Reading a Binder Residue by Residue: Variants Against a Bacterial Response Regulator Receiver Protein

The target is a two-component response regulator receiver protein from Bacteria.

Target sequence: MNKGYIICVDDEISVLETIQQQLRNEFGESHEIEIANSAEEALALMEEIQNSGHVIEVIITDQVMPGMKGSQFLEEVHKKLPDSIKIMLTGQAGLDSAIHAINYGGLSRYVEKPWNIEELTGDIRFLIEKFRQNLENQHLINELSRKIQELEEQNQKSQQEI

Starting binder sequence: SERRLRTRFINFLIYVKPTLPKSEDELYLGLKEEYPDVTADEAAAIWEIALDGLFGSDDDEDDDEALEAAFDRGYERYLARQ

Computed backbone of the complex, before any changes:
């Protein structure tokens, strides 16, 4: 089975090491848990994962980081992966940053540091199930669209052959 | 705490993006799914904040400044009830 990916982004290495271990304990058999210490590193990593044909299901990011902030990062991610789960995990964010992530970044969940791991993993599991339902629905929509196009082409041919 | 209420309010905003709850009770039940320890007083505060912020202007939905002000007013009322 092709594992889904969870990407965690934070400029603090101790946070990355902690959350990676926690998520591997819960999701390690079903998901690859990758870390990045900046938004720029995360974007490059996402590109590598996508080019390898893997699915990025969850992105977890801090807000306050050097360079690109988490809300700006999620906006860029949303352009590429509009259906992926976006979680902001942060100790400090104003309402303006959170609202930006909601409106332009497709924010799925806001989590405060320090986090309760049972609550976080429960949220992630619930959201992954919704993500996978949306992916299945999109595949069904694509198949229906193809069949409709085939039927329209057949109907057009029948009208021409009259 | 203010941080706790703010976090629950932000997640409430995520939920209303597609559909606004029809009542305070519906909001409370939805919040309880995510935060089992949420209290009815917290849900009431969030409901009041949302109503206050949404009545600011028909043309400027999600005005950040209005929502910040509504949050501050709602939190002060919440503290007074504790």
């Amino acid at each position: 089975m092709n594992k889904g990916y969870i990407i965690c982004v934070d400029d603090e290495i101790s946070v990355l090491e902690t959350i990676q271990q926690q998520l591997r304990n819960e999701f390690g058999e079903s998901h690859e848990i990758e870390i990045a210490n900046s938004a720029e590193e995360a974007l490059a990593l996402m590109e590598e994962i996508q080019n390898s044909g893997h699915v990025i299901e969850v992105i977890i990011t801090d807000q306050v980081m050097p360079g690109m902030k988490g809300s700006q990062f999620l906006e860029e991610v949303h352009k590429k992966l509009p259906d992926s789960i976006k979680i902001m995990l942060t100790g400090q964010a104003g309402l303006d940053s959170a609202i930006h992530a909601i409106n332009y970044g497709g924010l799925s969940r806001y989590v405060e540091k320090p986090w309760n791991i049972e609550e976080l993993t429960g949220d992630i599991r619930f959201l992954i199930e919704k993500f996978r339902q949306n992916l299945e629905n999109q595949h069904l929509i694509n198949e229906l669209s193809r069949k409709i196009q085939e039927l329209e082409e057949q109907n057009q041919k029948s009208q021409q052959e009259i | 705490s203010e941080r706790r209420l703010r976090t629950r309010f932000i997640n409430f905003l995520i939920y209303v993006k597609p559909t606004l709850p029809k009542s305070e009770d519906e909001l409370y039940l939805g919040l309880k799914e995510e935060y089992p320890d949420v209290t009815a007083d917290e849900a009431a505060a969030i409901w009041e904040i949302a109503l206050d912020g949404l009545f600011g202007s028909d043309d400027d939905e999600d005005d950040d400044e209005a929502l910040e002000a509504a949050f501050d007013r709602g939190y002060e009322r919440y503290l007074a009830r504790q």

Every structure and every outcome below is computed; none has been confirmed by experiment.

What happens if the binder's first helix takes two mutations, Arg3→Leu near its start and Ile14→Phe further along? The first trades charge for grease, the second a branched side chain for an aromatic ring. The incumbent is the starting design.

Prediction: this variant ranks worse, so the starting design stays. Neither version has a pose dependable enough to read contacts from, so the structure can't explain the drop. Phe's extra bulk may be a poor swap for Ile, but the two mutations can't be separated.

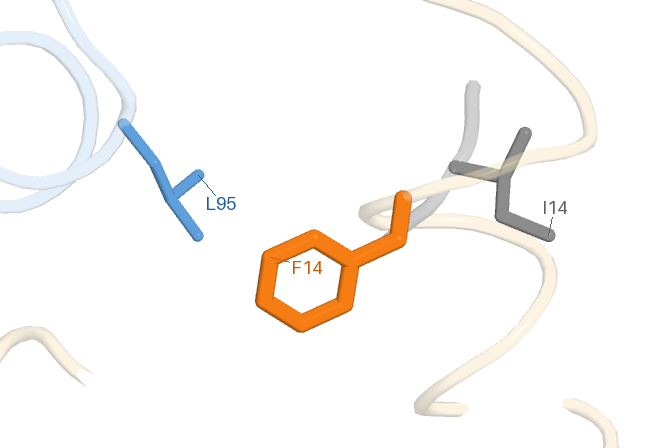
Ile14→Phe near target Leu95, with the old side chain in gray, the new one in orange and the target in blue; the old binder is laid onto the new pose. These views use one predicted model apiece and draw its polar contacts as dashes; only those that persist from model to model count as bonds in the text.

Does position 14 prefer a ring that carries a hydroxyl? This variant pairs Ile14→Tyr with Asp64→Arg, a reversal of charge on helix 4.

Prediction: the predicted effect is negative, and the incumbent is unchanged. Again there is no reliable pose on either side. Tyr is larger and more polar than Ile, and Arg reverses Asp's charge; either could be the cause.

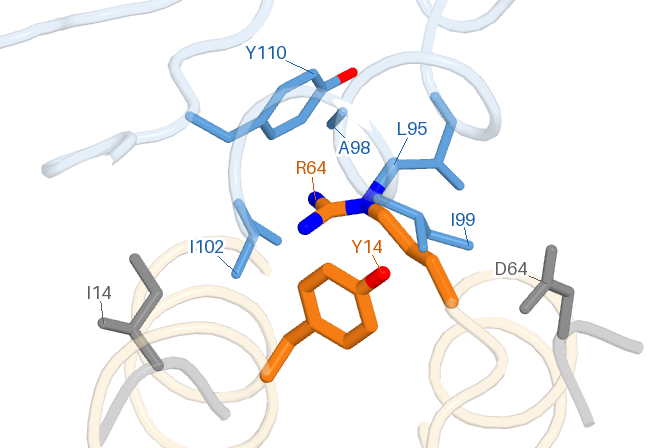
Ile14→Tyr and Asp64→Arg, with target residues Leu95, Ala98, Ile99, Ile102 and Tyr110; the old binder is laid onto the new pose.

What if a small neutral amide in the middle of helix 1 becomes a long, positively charged side chain? The only mutation is Asn11→Arg.

Prediction: Asn11→Arg is expected to hurt, and the starting design is kept. Because it is made alone, the loss belongs to this mutation. Without trustworthy contacts the reason is a guess: Arg brings length and charge where Asn is compact and neutral.

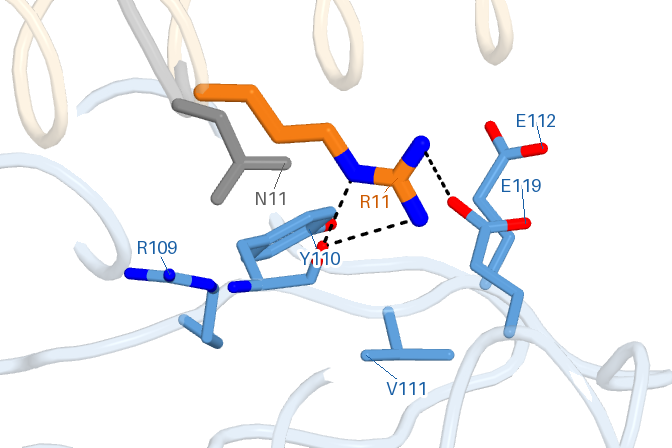
Asn11→Arg beside target residues Arg109, Tyr110, Val111, Glu112 and Glu119.

Near the start of helix 1, can an aromatic side chain stand in for a charged one? Here Arg3→Tyr is tried by itself.

Prediction: essentially no change is expected, so the incumbent holds its place. The models place neither version firmly, and no contact accounts for the tie. Both side chains are large and can form hydrogen bonds, which may be why little is lost.

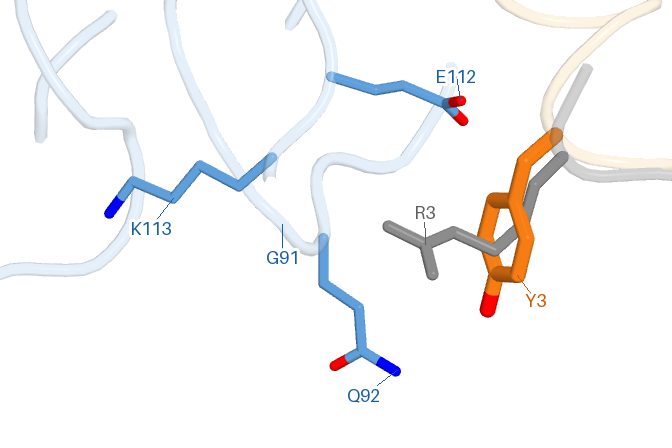
Arg3→Tyr beside target residues Gly91, Gln92, Glu112 and Lys113.

Thr and Val are almost the same size, but only Thr has a hydroxyl. Does that matter at position 7 of helix 1, in the variant Thr7→Val?

Prediction: the variant ranks level with the incumbent, which is retained. No dependable pose shows what the hydroxyl was doing. The close match in size probably keeps the disturbance small.

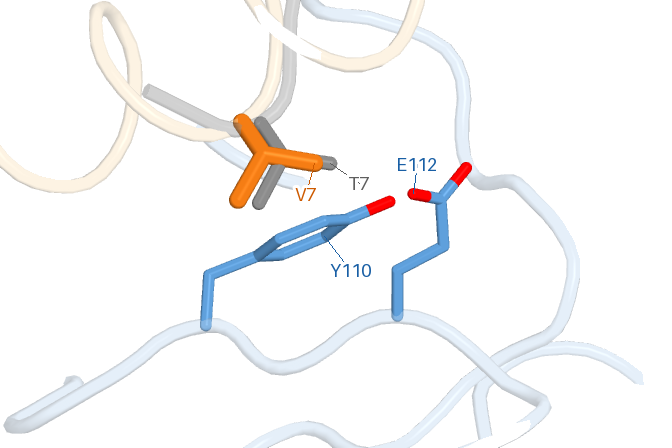
Thr7→Val beside target residues Tyr110 and Glu112.

How does helix 1 respond when Arg6→Ile removes a positive charge and Asn11→Ser shortens a polar side chain?

Prediction: together they are expected to reduce affinity, and the starting design remains the reference. Contacts can't be read before or after. Ser is polar like Asn but lacks its amide, which may count against it; the lost charge at position 6 could matter just as much.

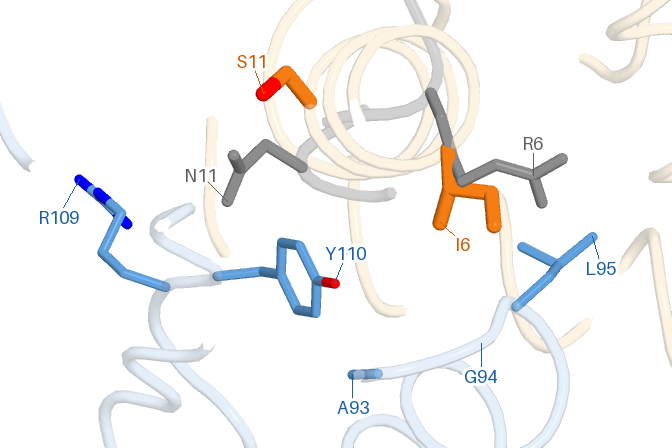
Arg6→Ile and Asn11→Ser beside target residues Ala93, Gly94, Leu95, Arg109 and Tyr110.

Can helix 1 accept a proline? This variant combines Asn11→Pro with Leu67→Asn, which puts a polar amide in place of a greasy side chain on helix 4.

Prediction: it ranks worse and is not carried forward. There is still no firm pose to consult. Proline generally disrupts the middle of a helix, a likely part of the problem, though Leu67→Asn may contribute.

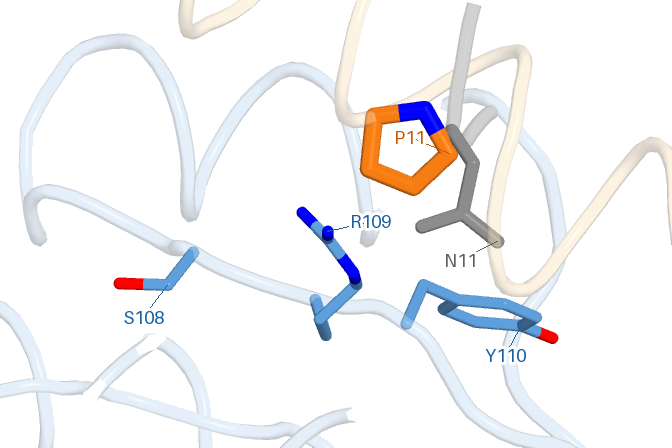
Asn11→Pro beside target residues Ser108, Arg109 and Tyr110.

Would a greasier helix 1 do better? Asn11→Ile replaces an amide with a hydrocarbon, while Ile14→Leu keeps the size and only moves the branch.

Prediction: the effect is negative, and the incumbent stands. No reliable contacts separate the two mutations. Since Leu is so close to Ile, the loss of Asn11's polarity is the more obvious suspect, but that is only an inference.

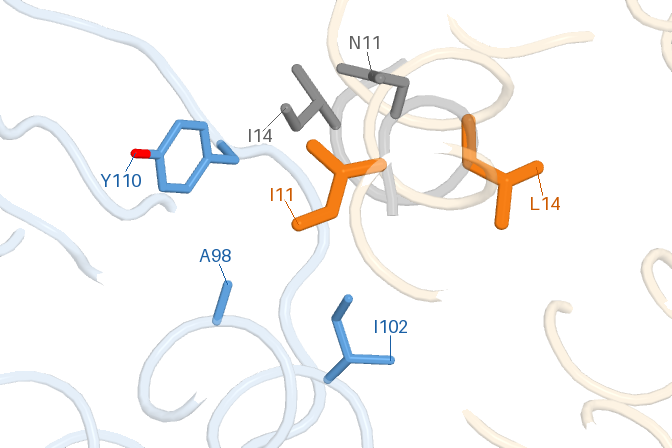
Asn11→Ile and Ile14→Leu, with target residues Ala98, Ile102 and Tyr110; the old binder is laid onto the new pose.

What about a large aromatic ring at position 11? Asn11→Phe is joined by Glu68→Asp, which keeps the negative charge on helix 4 but shortens the side chain.

Prediction: this pair is expected to hurt, leaving the starting design in place. The pose is too uncertain to give a structural reason. Phe removes the amide and adds much bulk, a bigger change than the one at position 68.

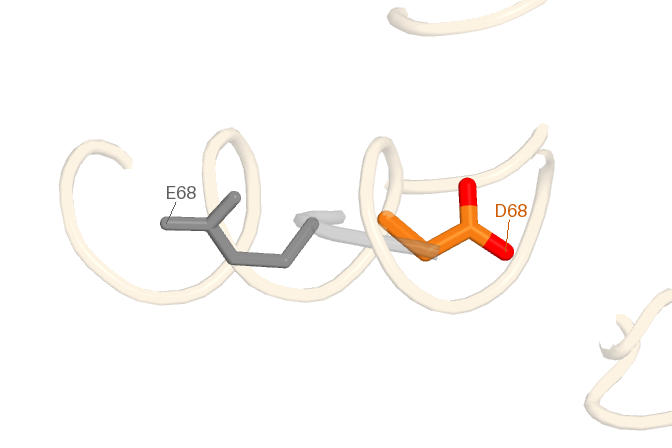
Glu68→Asp, with the old binder laid onto the new pose and no target residue close enough to be drawn.

Is a negative charge acceptable at position 14? The variant carries Ile14→Asp along with Arg3→Tyr, the mutation already seen alone.

Prediction: it ranks worse, so nothing is carried forward. Arg3→Tyr made no real difference by itself, which points towards Ile14→Asp, unless the two interact. Replacing a greasy side chain with a charged one is a plausible cause, though no settled contacts confirm it.

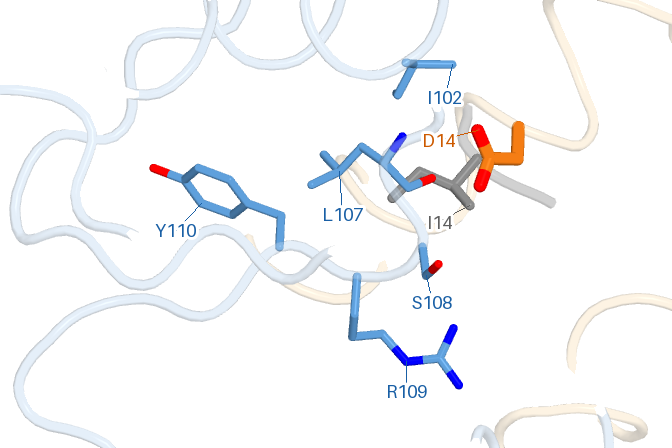
Ile14→Asp beside target residues Ile102, Leu107, Ser108, Arg109 and Tyr110.

How much does Arg3 matter if its replacement is tiny? Arg3→Ser is combined with Glu68→Asp.

Prediction: no meaningful change is expected, and the starting design is kept. With no firm pose, the contacts say nothing about why. The pair looks tolerable as a whole, which makes Glu68→Asp a less likely culprit in the earlier pairing with Asn11→Phe.

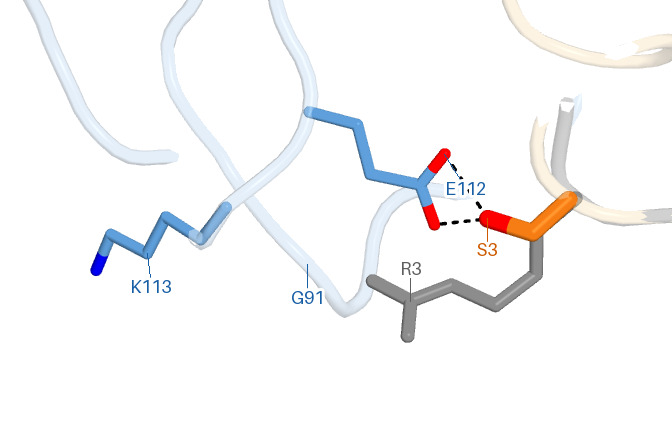
Arg3→Ser beside target residues Gly91, Glu112 and Lys113.

Towards the end of helix 1, what does trading a long positive side chain for a short neutral amide do? The single mutation is Lys17→Asn.

Prediction: the variant ranks better and becomes the new incumbent. The starting design had no dependable contacts; now Asn17 lightly meets the target's Ile102. That contact is too slight to explain the gain fully, but a compact, uncharged side chain may fit more easily here.

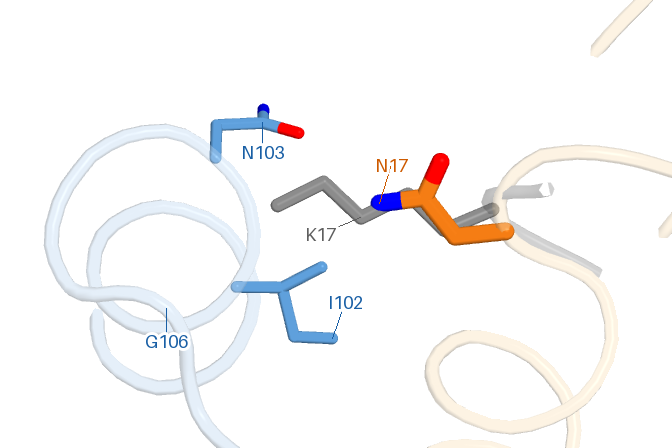
Lys17→Asn beside target residues Ile102, Asn103 and Gly106.

Where helix 1 ends and a loop begins, does more polarity help? Thr19→Asn sits on the last stretch of the helix and Leu20→Lys in the loop, both added to the Lys17→Asn incumbent.

Prediction: the predicted effect is positive and large, and this pair is carried forward. Direct contacts explain little: Asn19 only grazes the target's Lys130, and Lys20 has no lasting contact. Elsewhere, Asn17's side chain now hydrogen-bonds to the backbone of Ile102 and Ile14 lies against Tyr110, while Phe9 and Asp64 lose contacts with Leu95 and Asp96. Lys may simply suit an exposed loop better than Leu.

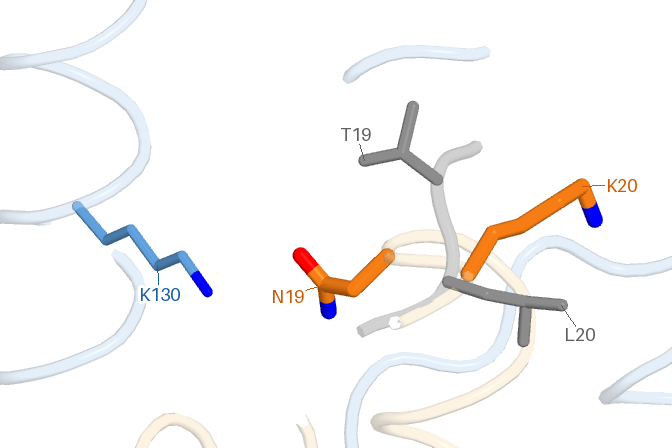
Thr19→Asn and Leu20→Lys near target Lys130, with the old binder laid onto the new pose.

What if two of the binder's acidic residues are replaced? Glu34→Lys reverses the charge on helix 2, and Glu68→Asn neutralizes it on helix 4.

Prediction: this variant is expected to hurt badly, so the incumbent stays. Glu34 had formed salt bridges with the target's Arg109 and Lys130 and rested on Phe126. Lys34 sits near Arg109 with the same charge, though it gains a salt bridge to Asp123. Asn68 keeps its contact with Leu95 and hydrogen-bonds to Asp96. The charge clash is the likeliest reason, but the pair isn't separated.

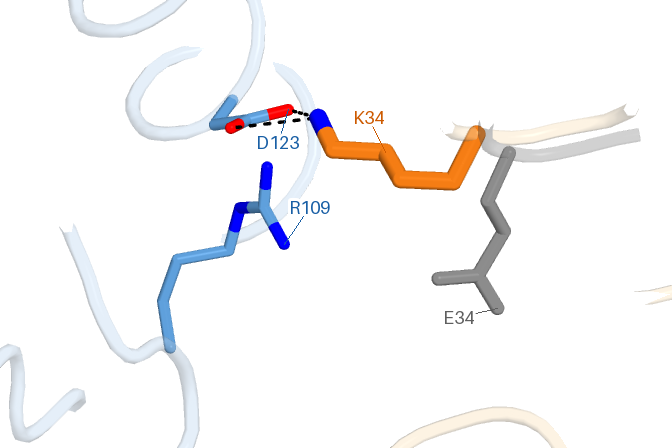
Glu34→Lys near target residues Arg109 and Asp123, with the old binder laid onto the new pose.

Can position 18, near the end of helix 1, use a polar side chain, and can position 35, in a loop, do without a hydroxyl? The mutations are Pro18→Gln and Tyr35→Phe.

Prediction: the pair ranks better and becomes the incumbent. Pro18 had no lasting contact, whereas Gln18's side chain hydrogen-bonds to the backbone of the target's Leu107. Tyr35 gives up a hydrogen bond to Arg109, but Phe35 still lies against that residue. Ile14 loses touch with Tyr110. The new bond from Gln18 is a reasonable source of the gain, though the credit can't be divided.

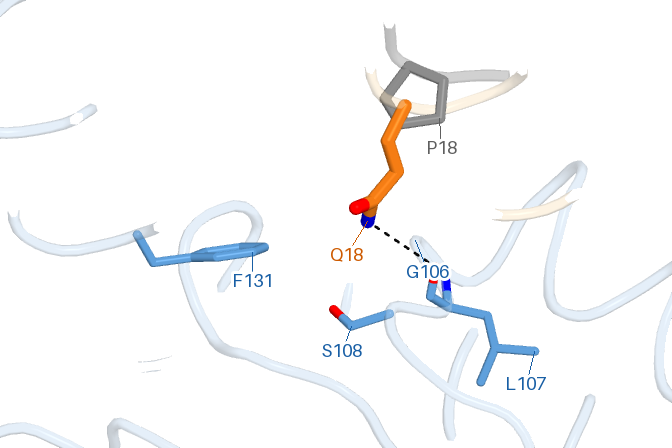
Pro18→Gln beside target residues Gly106, Leu107, Ser108 and Phe131.

Do big aromatic side chains improve on acidic ones? Glu34→Tyr on helix 2 is tested with Asp64→Trp on helix 4.

Prediction: a large loss is expected, and the incumbent is kept. Tyr34 touches Phe126 and Lys130 but gives up Glu34's salt bridges to Arg109 and Lys130. Trp64 lies against Ile99 and Asn103 but loses Asp64's hydrogen bonds to His100 and Asn103. Neighboring Glu33 picks up a salt bridge to Lys130, evidently not enough to compensate. Losing negative charge and polarity probably outweighs the added ring contact.

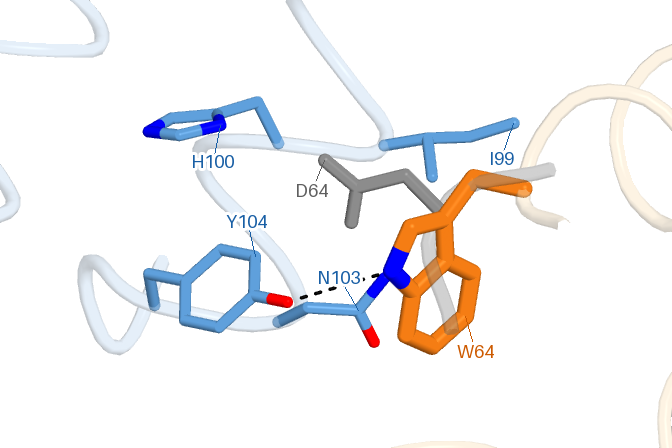
Asp64→Trp beside target residues Ile99, His100, Asn103 and Tyr104.

Would greasier side chains serve at both ends of helix 1? Arg4→Ile removes a charge near its start, and Gln18→Met replaces an amide near its end.

Prediction: the variant ranks worse and is set aside. Arg4 had a salt bridge with the target's Glu119, while Ile4 finds no lasting contact. Met18 rests on Ser108 but lacks Gln18's hydrogen bond to the Leu107 backbone. Asn19 gains a hydrogen bond to Lys130, yet Arg3 loses contacts with Gly91 and Glu112. Lost polar partners are the likely reason, shared between the two mutations in unknown proportion.

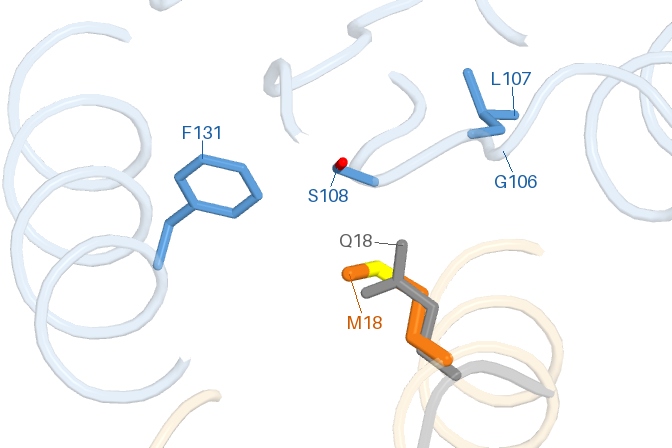
Gln18→Met beside target residues Gly106, Leu107, Ser108 and Phe131.

The overall best is therefore the variant with Pro18→Gln and Tyr35→Phe, built on Lys17→Asn, Thr19→Asn and Leu20→Lys. It ranks far better than the starting design, and its interface is predicted with confidence.

Final binder sequence: SERRLRTRFINFLIYVNQNKPKSEDELYLGLKEEFPDVTADEAAAIWEIALDGLFGSDDDEDDDEALEAAFDRGYERYLARQ

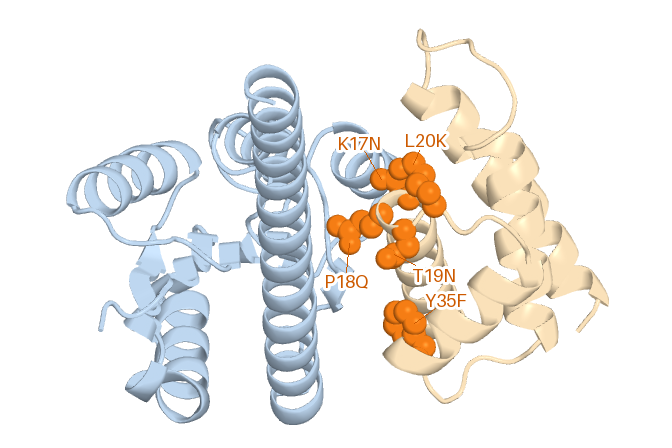
The whole final complex, with the target in pale blue, the binder in pale orange and the side chains that differ from the start as orange spheres.

What does this target want from a binder? The predictions favor a first helix that mixes grease with well-placed polar groups. Ile14 lies against Ile102, Leu107, Ser108 and Arg109, and every variant that replaced it ranked worse, though always with a second mutation. Asn11 hydrogen-bonds through its side chain to the backbone of Tyr110; all its replacements also ranked worse, and Arg did so alone. Short amides suit the helix's far end: Asn17, supported by a single-mutation test, reaches the Ile102 backbone, and Gln18 reaches that of Leu107.

Charge should oppose charge. Glu34 answers Arg109 and Lys130, Arg4 answers Glu119, and Asp64 offers hydrogen bonds to His100 and Asn103. Variants that changed these residues ranked worse, but always as pairs, so each one's share is uncertain. Positions 3 and 7 look more forgiving, although they were tested before any dependable pose existed.

The predictions advise against positive charge facing Arg109 and Lys130, against proline or bulk at position 11, and against giving up a matched polar contact merely to gain a greasy or aromatic one.